Mutating a nanobody against cytochrome c oxidase assembly factor 6

The target, from Debaryomycetaceae: MGLFSGLTEVTVAPDKAQRVKCWDKRDRFFQCLDEHYIDNSLDKKELAKVNDKCGEIKKEFEEDCAASWVKYFQEKRFNDLVRQRYIAKLESEGAQPLPFKIEGVKK

The starting nanobody: QVKLEESGGGLVQAGGSLRLSCAASGSTFTLDTMGWFRQAPGKEREFVADIDLKDGFPYYADSVKGRFTIYRDNYKNTVYLQMNSLKPEDTAVYYCNAMSEREYDEYWGQGTQVTVSS

Computed backbone of the complex, before any changes:
């Protein structure tokens, strides 16, 4: 593996200045998705709407972030949305703390 | 300012199990998530699992759901990945990851090799 091709490997995090740009564009893209009620931006059924409503911001996000992080952040957003709705459903029903707590695990 | 130390990798037969550990030290109170990514030779690094450090909520990639379990020790900043029903396709270097949204910080461990023989 050559040095030039190795510079695109995700084993080394980008510097902080670049990370701030990437995460800012991520947040702007996610805000656009929120405003258009798009839950899973990686779902093929949603792709046309993502490109139509948020395509320009999506391009900026993809330009400032490594491709692996672009995928990860979108997957994570959808997971976080699912989690938030699950918690809200439980709270509307008077539910207890999340069942995902690890009980009895040694310290 | 956070350091991540992985352990638990190795060689195992298909169908076997391994448990990875990742201990975080330093200024860990700002961390929001810890988790695992993996990278096989010639492939892009891919997400495996993570856990929210405040509420313990796990998230899994589809390829590992039902076989892997991520959890943490409540008294130590240590996250575990229990890997069951291992397949040759799980062969990769596994990297511990931690992120702080507030600090714009992203931390990685050095990686631990997992090799699953058929």
């Amino acid at each position: 593996m050559g040095l030039f091709s190795g510079l695109t490997e995700v084993t080394v995090a980008p510097d902080k200045a670049q990370r701030v740009k990437c995460w800012d564009k991520r947040d702007r893209f996610f805000q656009c998705l929120d405003e258009h009620y798009i839950d899973n931006s990686l779902d093929k059924k949603e792709l046309a709407k993502v490109n139509d409503k948020c395509g320009e911001i999506k391009k900026e996000f993809e330009e400032d972030c490594a491709a692996s992080w672009v995928k990860y952040f979108q997957e994570k957003r959808f997971n976080d949305l699912v989690r938030q709705r699950y918690i809200a459903k439980l709270e509307s029903e008077g539910a207890q703390p999340l069942p995902f707590k690890i009980e009895g695990v040694k310290k | 300012q956070v350091k991540l130390e992985e352990s638990g990798g190795g060689l195992v037969q298909a169908g076997g199990s391994l448990r990875l550990s990742c201990a975080a030290s330093g200024s860990t109170f700002t961390l929001d998530t810890m988790g695992w990514f993996r990278q096989a030779p010639g492939k892009e690094r891919e997400f495996v699992a993570d856990i929210d450090l405040k509420d313990g909520f796990p998230y899994y990639a589809d390829s590992v759901k039902g076989r892997f379990t991520i959890y943490r020790d409540n008294y130590k900043n240590t996250v575990y990945l229990q890997m069951n029903s291992l397949k040759p396709e799980d062969t990769a270097v596994y990297y511990c990851n931690a992120m702080s949204e507030r600090e714009y910080d992203e931390y990685w461990g050095q990686g631990t090799q997992v090799t699953v023989s058929s």

The site is mostly helical. The target's K16, R19 and W23 face the binder's CDR3 loop, its W69 and Y72 meet the framework, and its K76, N79 and R83 face CDR2. Numbering is sequential along each chain.

All structures and binding changes here are computed, not measured. Each step mutates the working design, the best binder so far, and is compared with it.

Q: In CDR3, E103 makes a backbone hydrogen bond to target K16, and D105 forms a salt bridge with it. Could E103W/D105V give the binder a tighter hold?

A: No, a far looser hold is predicted. The variant cannot be docked reliably, so its contacts are unknown. Replacing two acids with hydrophobic side chains probably suits this positively charged patch poorly.

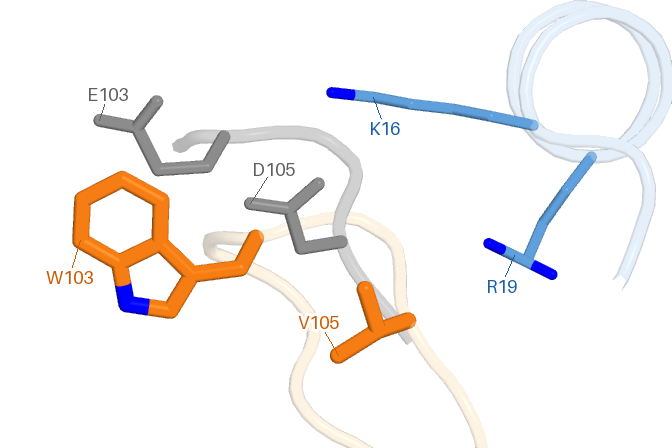
E103W/D105V near target K16 and R19, with old side chains in gray, new ones in orange and target residues in blue. Throughout, dashed lines are the polar contacts of just the one model drawn; some don't hold up in repeat predictions, and the text doesn't count them.

Q: D55 in CDR2 pairs with target R83, and E103 bonds to target K16 through the backbone. What does D55E/E103D do to engagement?

A: Probably little, by prediction. The pose shifts, and E55 loses the salt bridge and only grazes target F100. D103 keeps the backbone bond, which need not depend on side-chain length. The starting design stays.

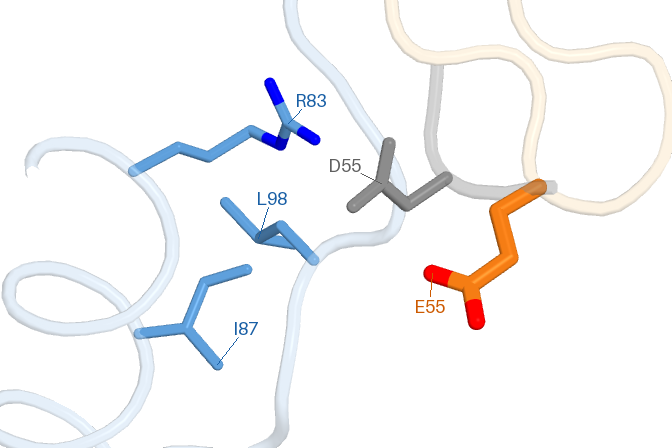
D55E with target R83, I87 and L98.

Q: In CDR2, D50 hydrogen-bonds to target Y72 and pairs with K76, while Y59 rests on target E75 and N79. Is D50N/Y59P a stronger binder?

A: No, it is predicted to be far weaker. N50 still bonds to Y72 but cannot form a salt bridge, and the binder's D52 takes over K76. P59 only brushes the helix. The lost charge and lost ring may both matter, and proline could also strain the backbone.

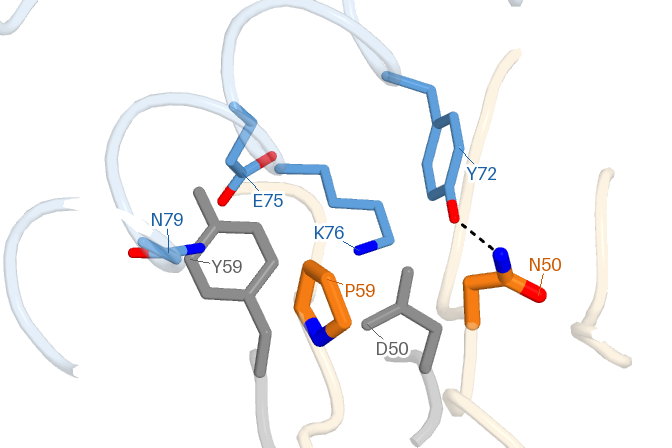
D50N/Y59P with target Y72, E75, K76 and N79.

Q: G56 and P58 in CDR2 have no lasting contact with the target. Could G56S/P58E tighten the hold?

A: No, the modelled hold stays similar. The pose moves, but neither new residue settles against the target, which likely explains the indifference. Neither mutation is kept.

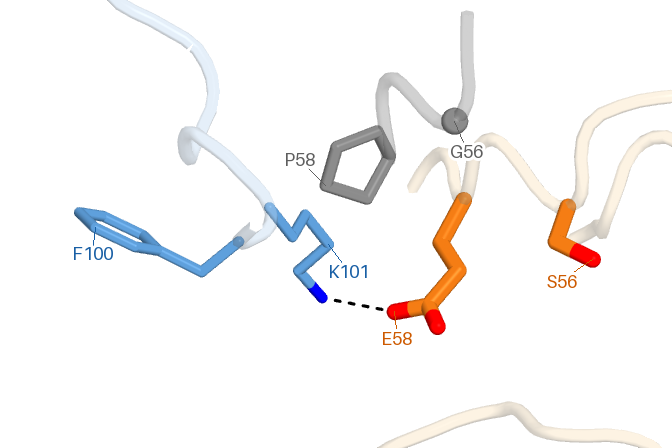
G56S/P58E with target F100 and K101.

Q: In CDR3, Y104 lies against target V20 and W23 and makes a backbone bond to R19, while D105 pairs with target K16. How does Y104V/D105E affect engagement?

A: Stronger engagement is predicted, and this becomes the working design. In a shifted pose, V104 keeps the tyrosine's contacts and adds target K16, while E105 bridges to both K16 and R19. The longer acid plausibly reaches both charges, and compact valine may let the loop sit closer, but their shares cannot be separated.

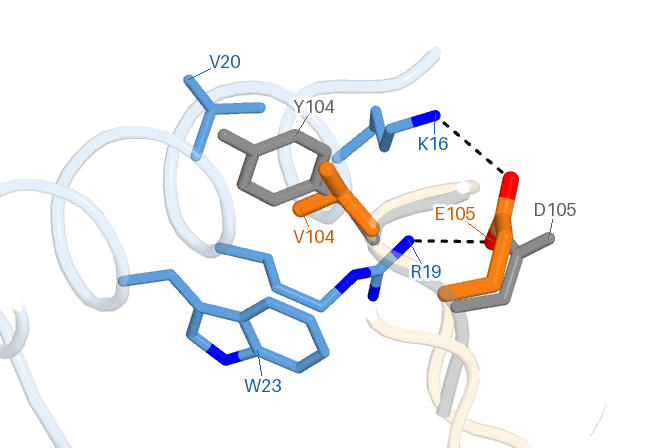
Y104V/D105E with target K16, R19, V20 and W23.

Q: D52 in CDR2 now forms a salt bridge with target R83, and E103 retains its backbone bond to target K16. Is D52A/E103P a stronger binder?

A: No, it is computed to be far weaker. A52 makes no lasting contact, and P103 loses the bond and scarcely meets K16. Proline restricts the backbone and may distort CDR3, though removing two acids near a basic surface could also contribute.

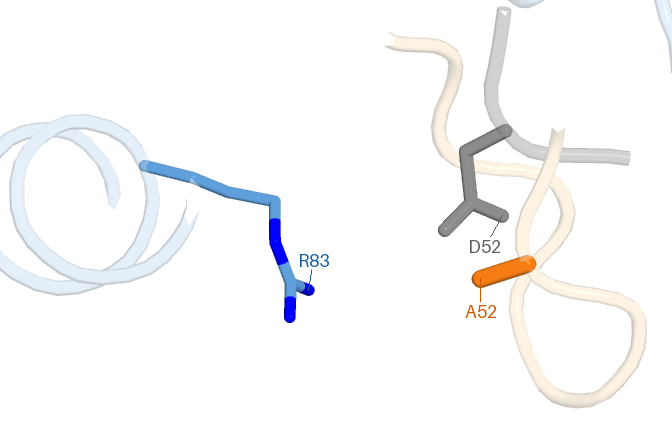
D52A with target R83.

Q: D50 engages target Y72 and K76, and D55 pairs with target R83. Could D50T/D55L give a tighter hold?

A: No, the predicted hold is looser. T50 still hydrogen-bonds to Y72, but L55 only skims R83 and both salt bridges disappear. The pose shifts, and a new bond from the binder's Y59 to target D80 apparently fails to make up for the lost charges.

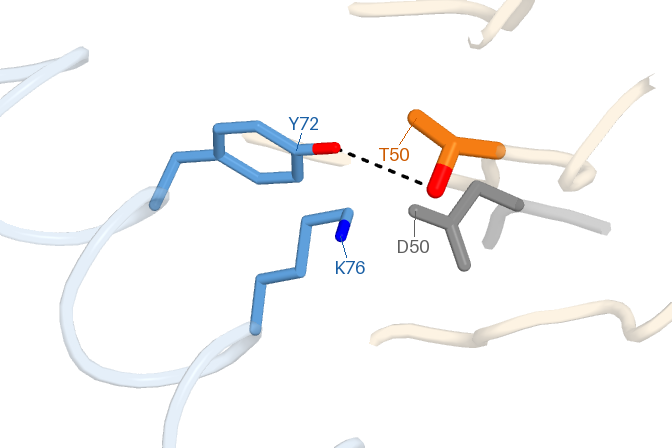
D50T with target Y72 and K76.

Q: In CDR3, E105 bridges to target K16 and R19, while E106 pairs with R19 and leans on target W69. What follows for engagement from E105Y/E106W?

A: Much weaker engagement is expected, and no dependable pose emerges. As in the first step, two CDR3 acids give way to uncharged residues, including the one at 105. Lost charge pairing and added bulk are both plausible causes.

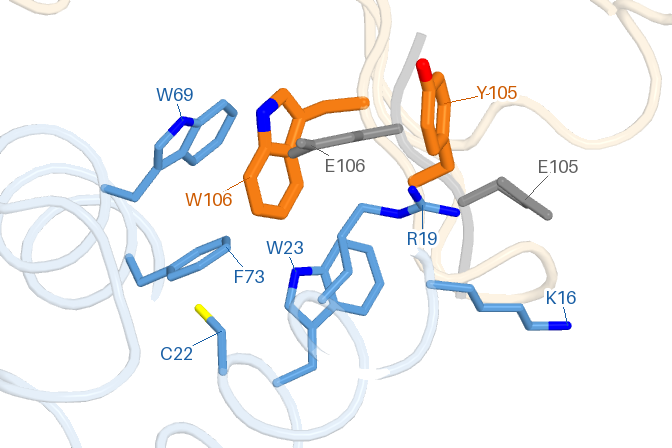
E105Y/E106W with target K16, R19, W23 and W69.

Q: F57 in CDR2 lies against target R83 and F100, and E101 in CDR3 rests on target W23 and pairs with R26. Is F57L/E101R a stronger binder?

A: No, far weaker in the prediction. The pose changes, L57 keeps only R83, and R101 hardly reaches W23. Putting a positive charge where an acid met R26 is the likelier problem, although it is not tested alone.

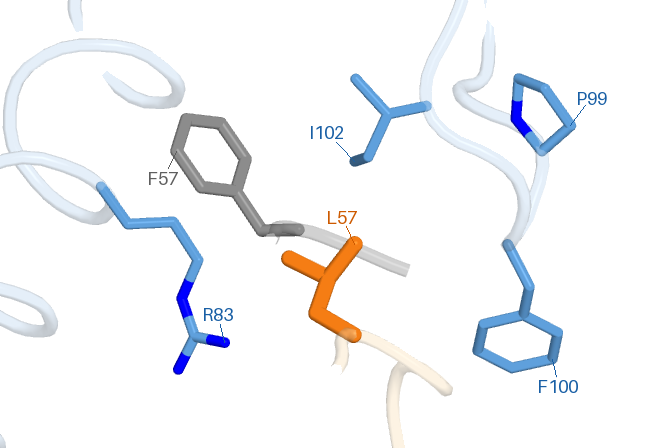
F57L with target R83, P99, F100 and I102.

Q: D55 pairs with target R83, and E106 contacts target R19 and W69. Could D55E/E106I tighten the hold?

A: No, the computed hold stays similar, and the working design stands. In the shifted pose, E55 keeps its salt bridge. I106 gives up the one to R19 but nestles against target R19, W23 and W69, so hydrophobic contact may offset the missing charge.

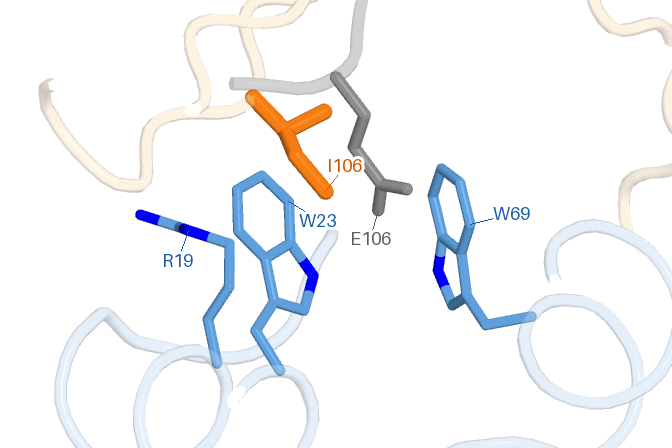
E106I with target R19, W23 and W69.

Q: D52 pairs with target R83, and E106 with target R19. What is the consequence of D52E/E106Q for engagement?

A: Probably no real change, according to the prediction. The pose shifts, and E52 switches to target K76, a gain perhaps cancelled by the like charge of target D80 nearby. Q106 still lies on R19 and W69, again suggesting that its salt bridge is dispensable. Nothing is carried forward.

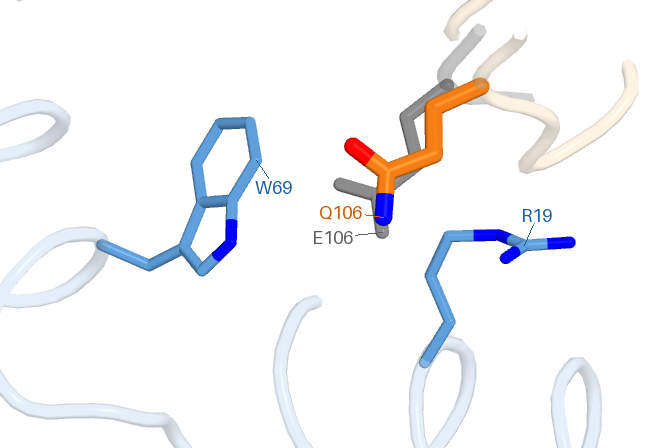
E106Q with target R19 and W69.

Q: D52 and F57 both contact target R83, and F57 also reaches target F100. Is D52F/F57L a stronger binder?

A: No, it is modelled as far weaker. The pose moves, F52 lies against target K76 without a salt bridge, and L57 again loses F100. Both uncharged replacements at 52 accompany large losses, hinting that an acid suits this spot, but both L57 variants fare badly too.

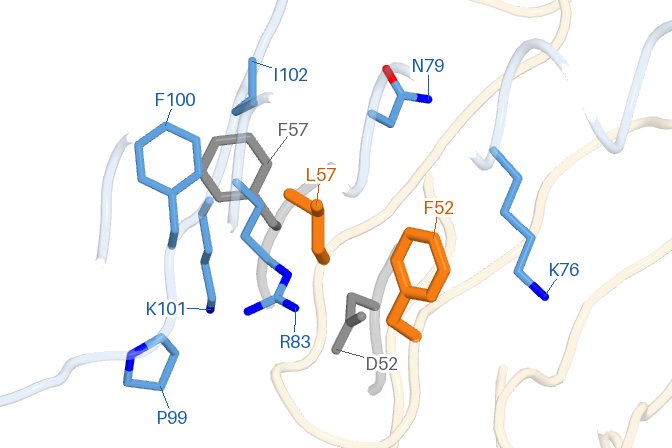
D52F/F57L with target K76, N79, R83 and F100.

Q: T33 in CDR1 just grazes target K76, and D55 pairs with target R83. Could T33F/D55E give a tighter hold?

A: No, a looser hold is expected. F33 presses against K76 in a shifted pose, and E55 keeps its bridge. Since D55E has twice appeared without harm, suspicion falls on the ring, which may crowd the lysine.

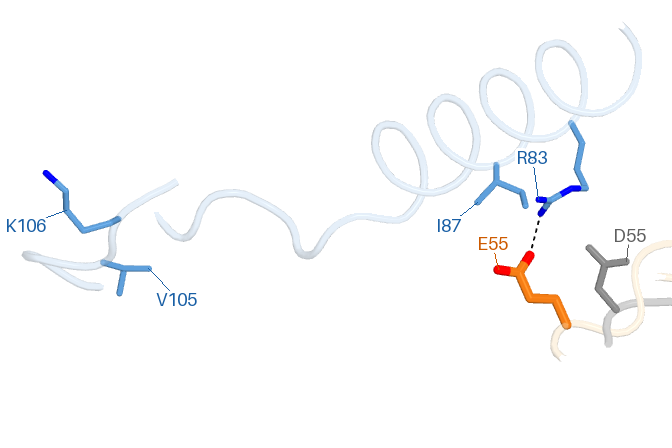
D55E with target R83, I87, V105 and K106.

Q: In CDR3, M99 sits against target W23, W69 and F73, while E106 contacts target R19 and W69. How does M99L/E106D change engagement?

A: Engagement is predicted to strengthen, making this the new working design. The pose shifts, L99 keeps both tryptophans but leaves F73, and D106 retains the glutamate's contacts, salt bridge included. The contacts do not explain the gain; shorter, less flexible side chains may simply fit more snugly.

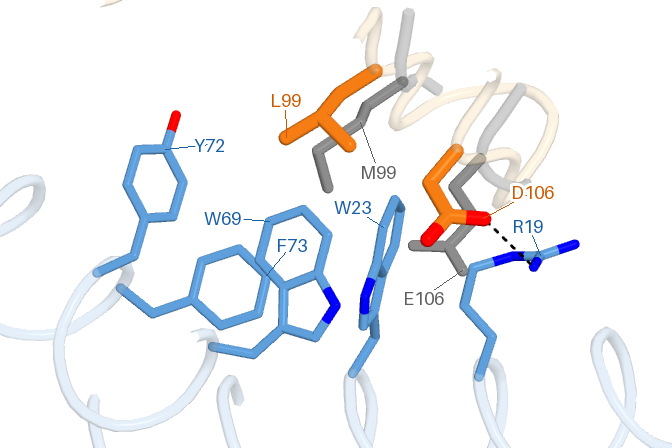
M99L/E106D with target R19, W23, W69, Y72 and F73.

Q: Y59 now hydrogen-bonds to target E75 and lies along E75, K76 and N79, while R102 in CDR3 has no lasting target contact. Is Y59Q/R102F a stronger binder?

A: No, it is predicted to be about equivalent and is set aside. Q59 touches K76 and hydrogen-bonds to N79, while F102 finds no partner. The binder's D50 loses its bridge to K76, a loss the new bond may balance.

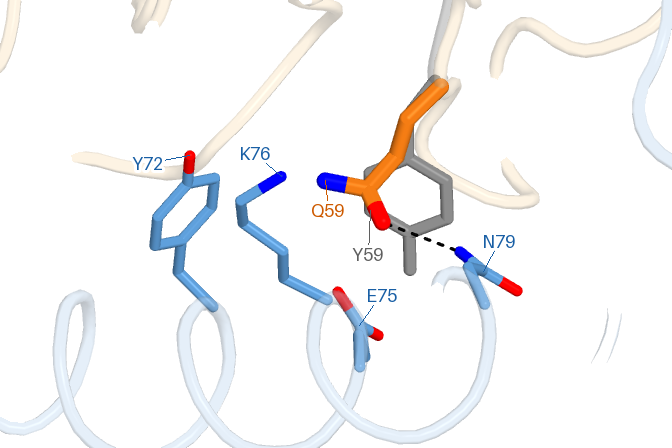
Y59Q with target Y72, E75, K76 and N79.

Q: F57 now rests only on target R83, and Y59 bonds to target E75 while covering K76 and N79. Could F57N/Y59F tighten the hold?

A: Yes, a tighter hold is predicted, and both mutations join the working design. N57 still lies against R83. F59 gives up the hydrogen bond but adds target Y72 to its contacts, and the binder's D52 no longer pairs with R83. Broader packing at 59 may outweigh those losses, though the polar N57 could contribute as well.

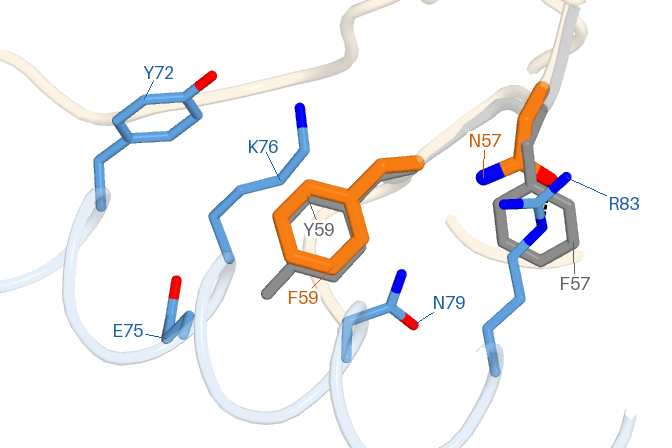
F57N/Y59F with target Y72, E75, K76, N79 and R83.

Q: In CDR3, S100 only brushes target W23, while D106 pairs with target R19 and touches W69. What does S100N/D106Y do to engagement?

A: Weaker engagement is predicted. N100 is just as marginal, and Y106 meets target R19, W23 and W69 without a salt bridge. Isoleucine and glutamine were tolerated at 106, so the ring's bulk seems likelier to hurt than the lost charge, though N100 may play a part.

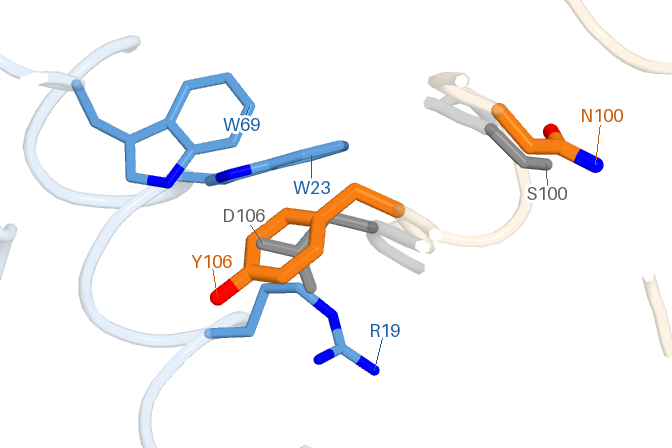
S100N/D106Y with target R19, W23 and W69.

The best design carries F57N/Y59F/M99L/Y104V/D105E/E106D. It has a confidently modelled interface and is predicted to bind far better than the start.

Its sequence: QVKLEESGGGLVQAGGSLRLSCAASGSTFTLDTMGWFRQAPGKEREFVADIDLKDGNPFYADSVKGRFTIYRDNYKNTVYLQMNSLKPEDTAVYYCNALSEREVEDYWGQGTQVTVSS

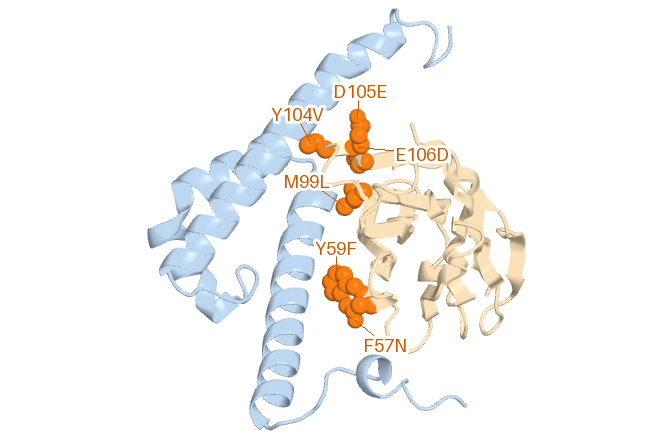
The final complex, with the target in pale blue, the binder in pale orange and side chains that differ from the start as orange spheres.

For this target, the predictions favor acids around an aromatic and aliphatic core. In the binder's CDR3, E101 meets target R26, E105 spans target K16 and R19, and D106 also pairs with R19. Compact hydrophobic L99 and V104 cover target W23, with L99 reaching W69 and V104 reaching V20. Backbone bonds from binder positions 103 and 104 secure the loop, and either acid serves at 103.

The binder's framework residues F37, F47 and W108, never varied here, cover target W69 and Y72. In CDR2, the predictions favor acids at 50 and 55, facing target K76 and R83, and an acid at 52, although individual salt bridges can come and go. Phenylalanine at binder position 59 lies along the helix, paired with a small polar asparagine at 57.

The predictions disfavor removing acids in pairs, a positive charge at binder position 101, proline at 59 or 103, leucine at 57, and large rings at 33, 52, 103, 105 or 106. Because every mutation was tried with a partner, these preferences are inferred from combinations.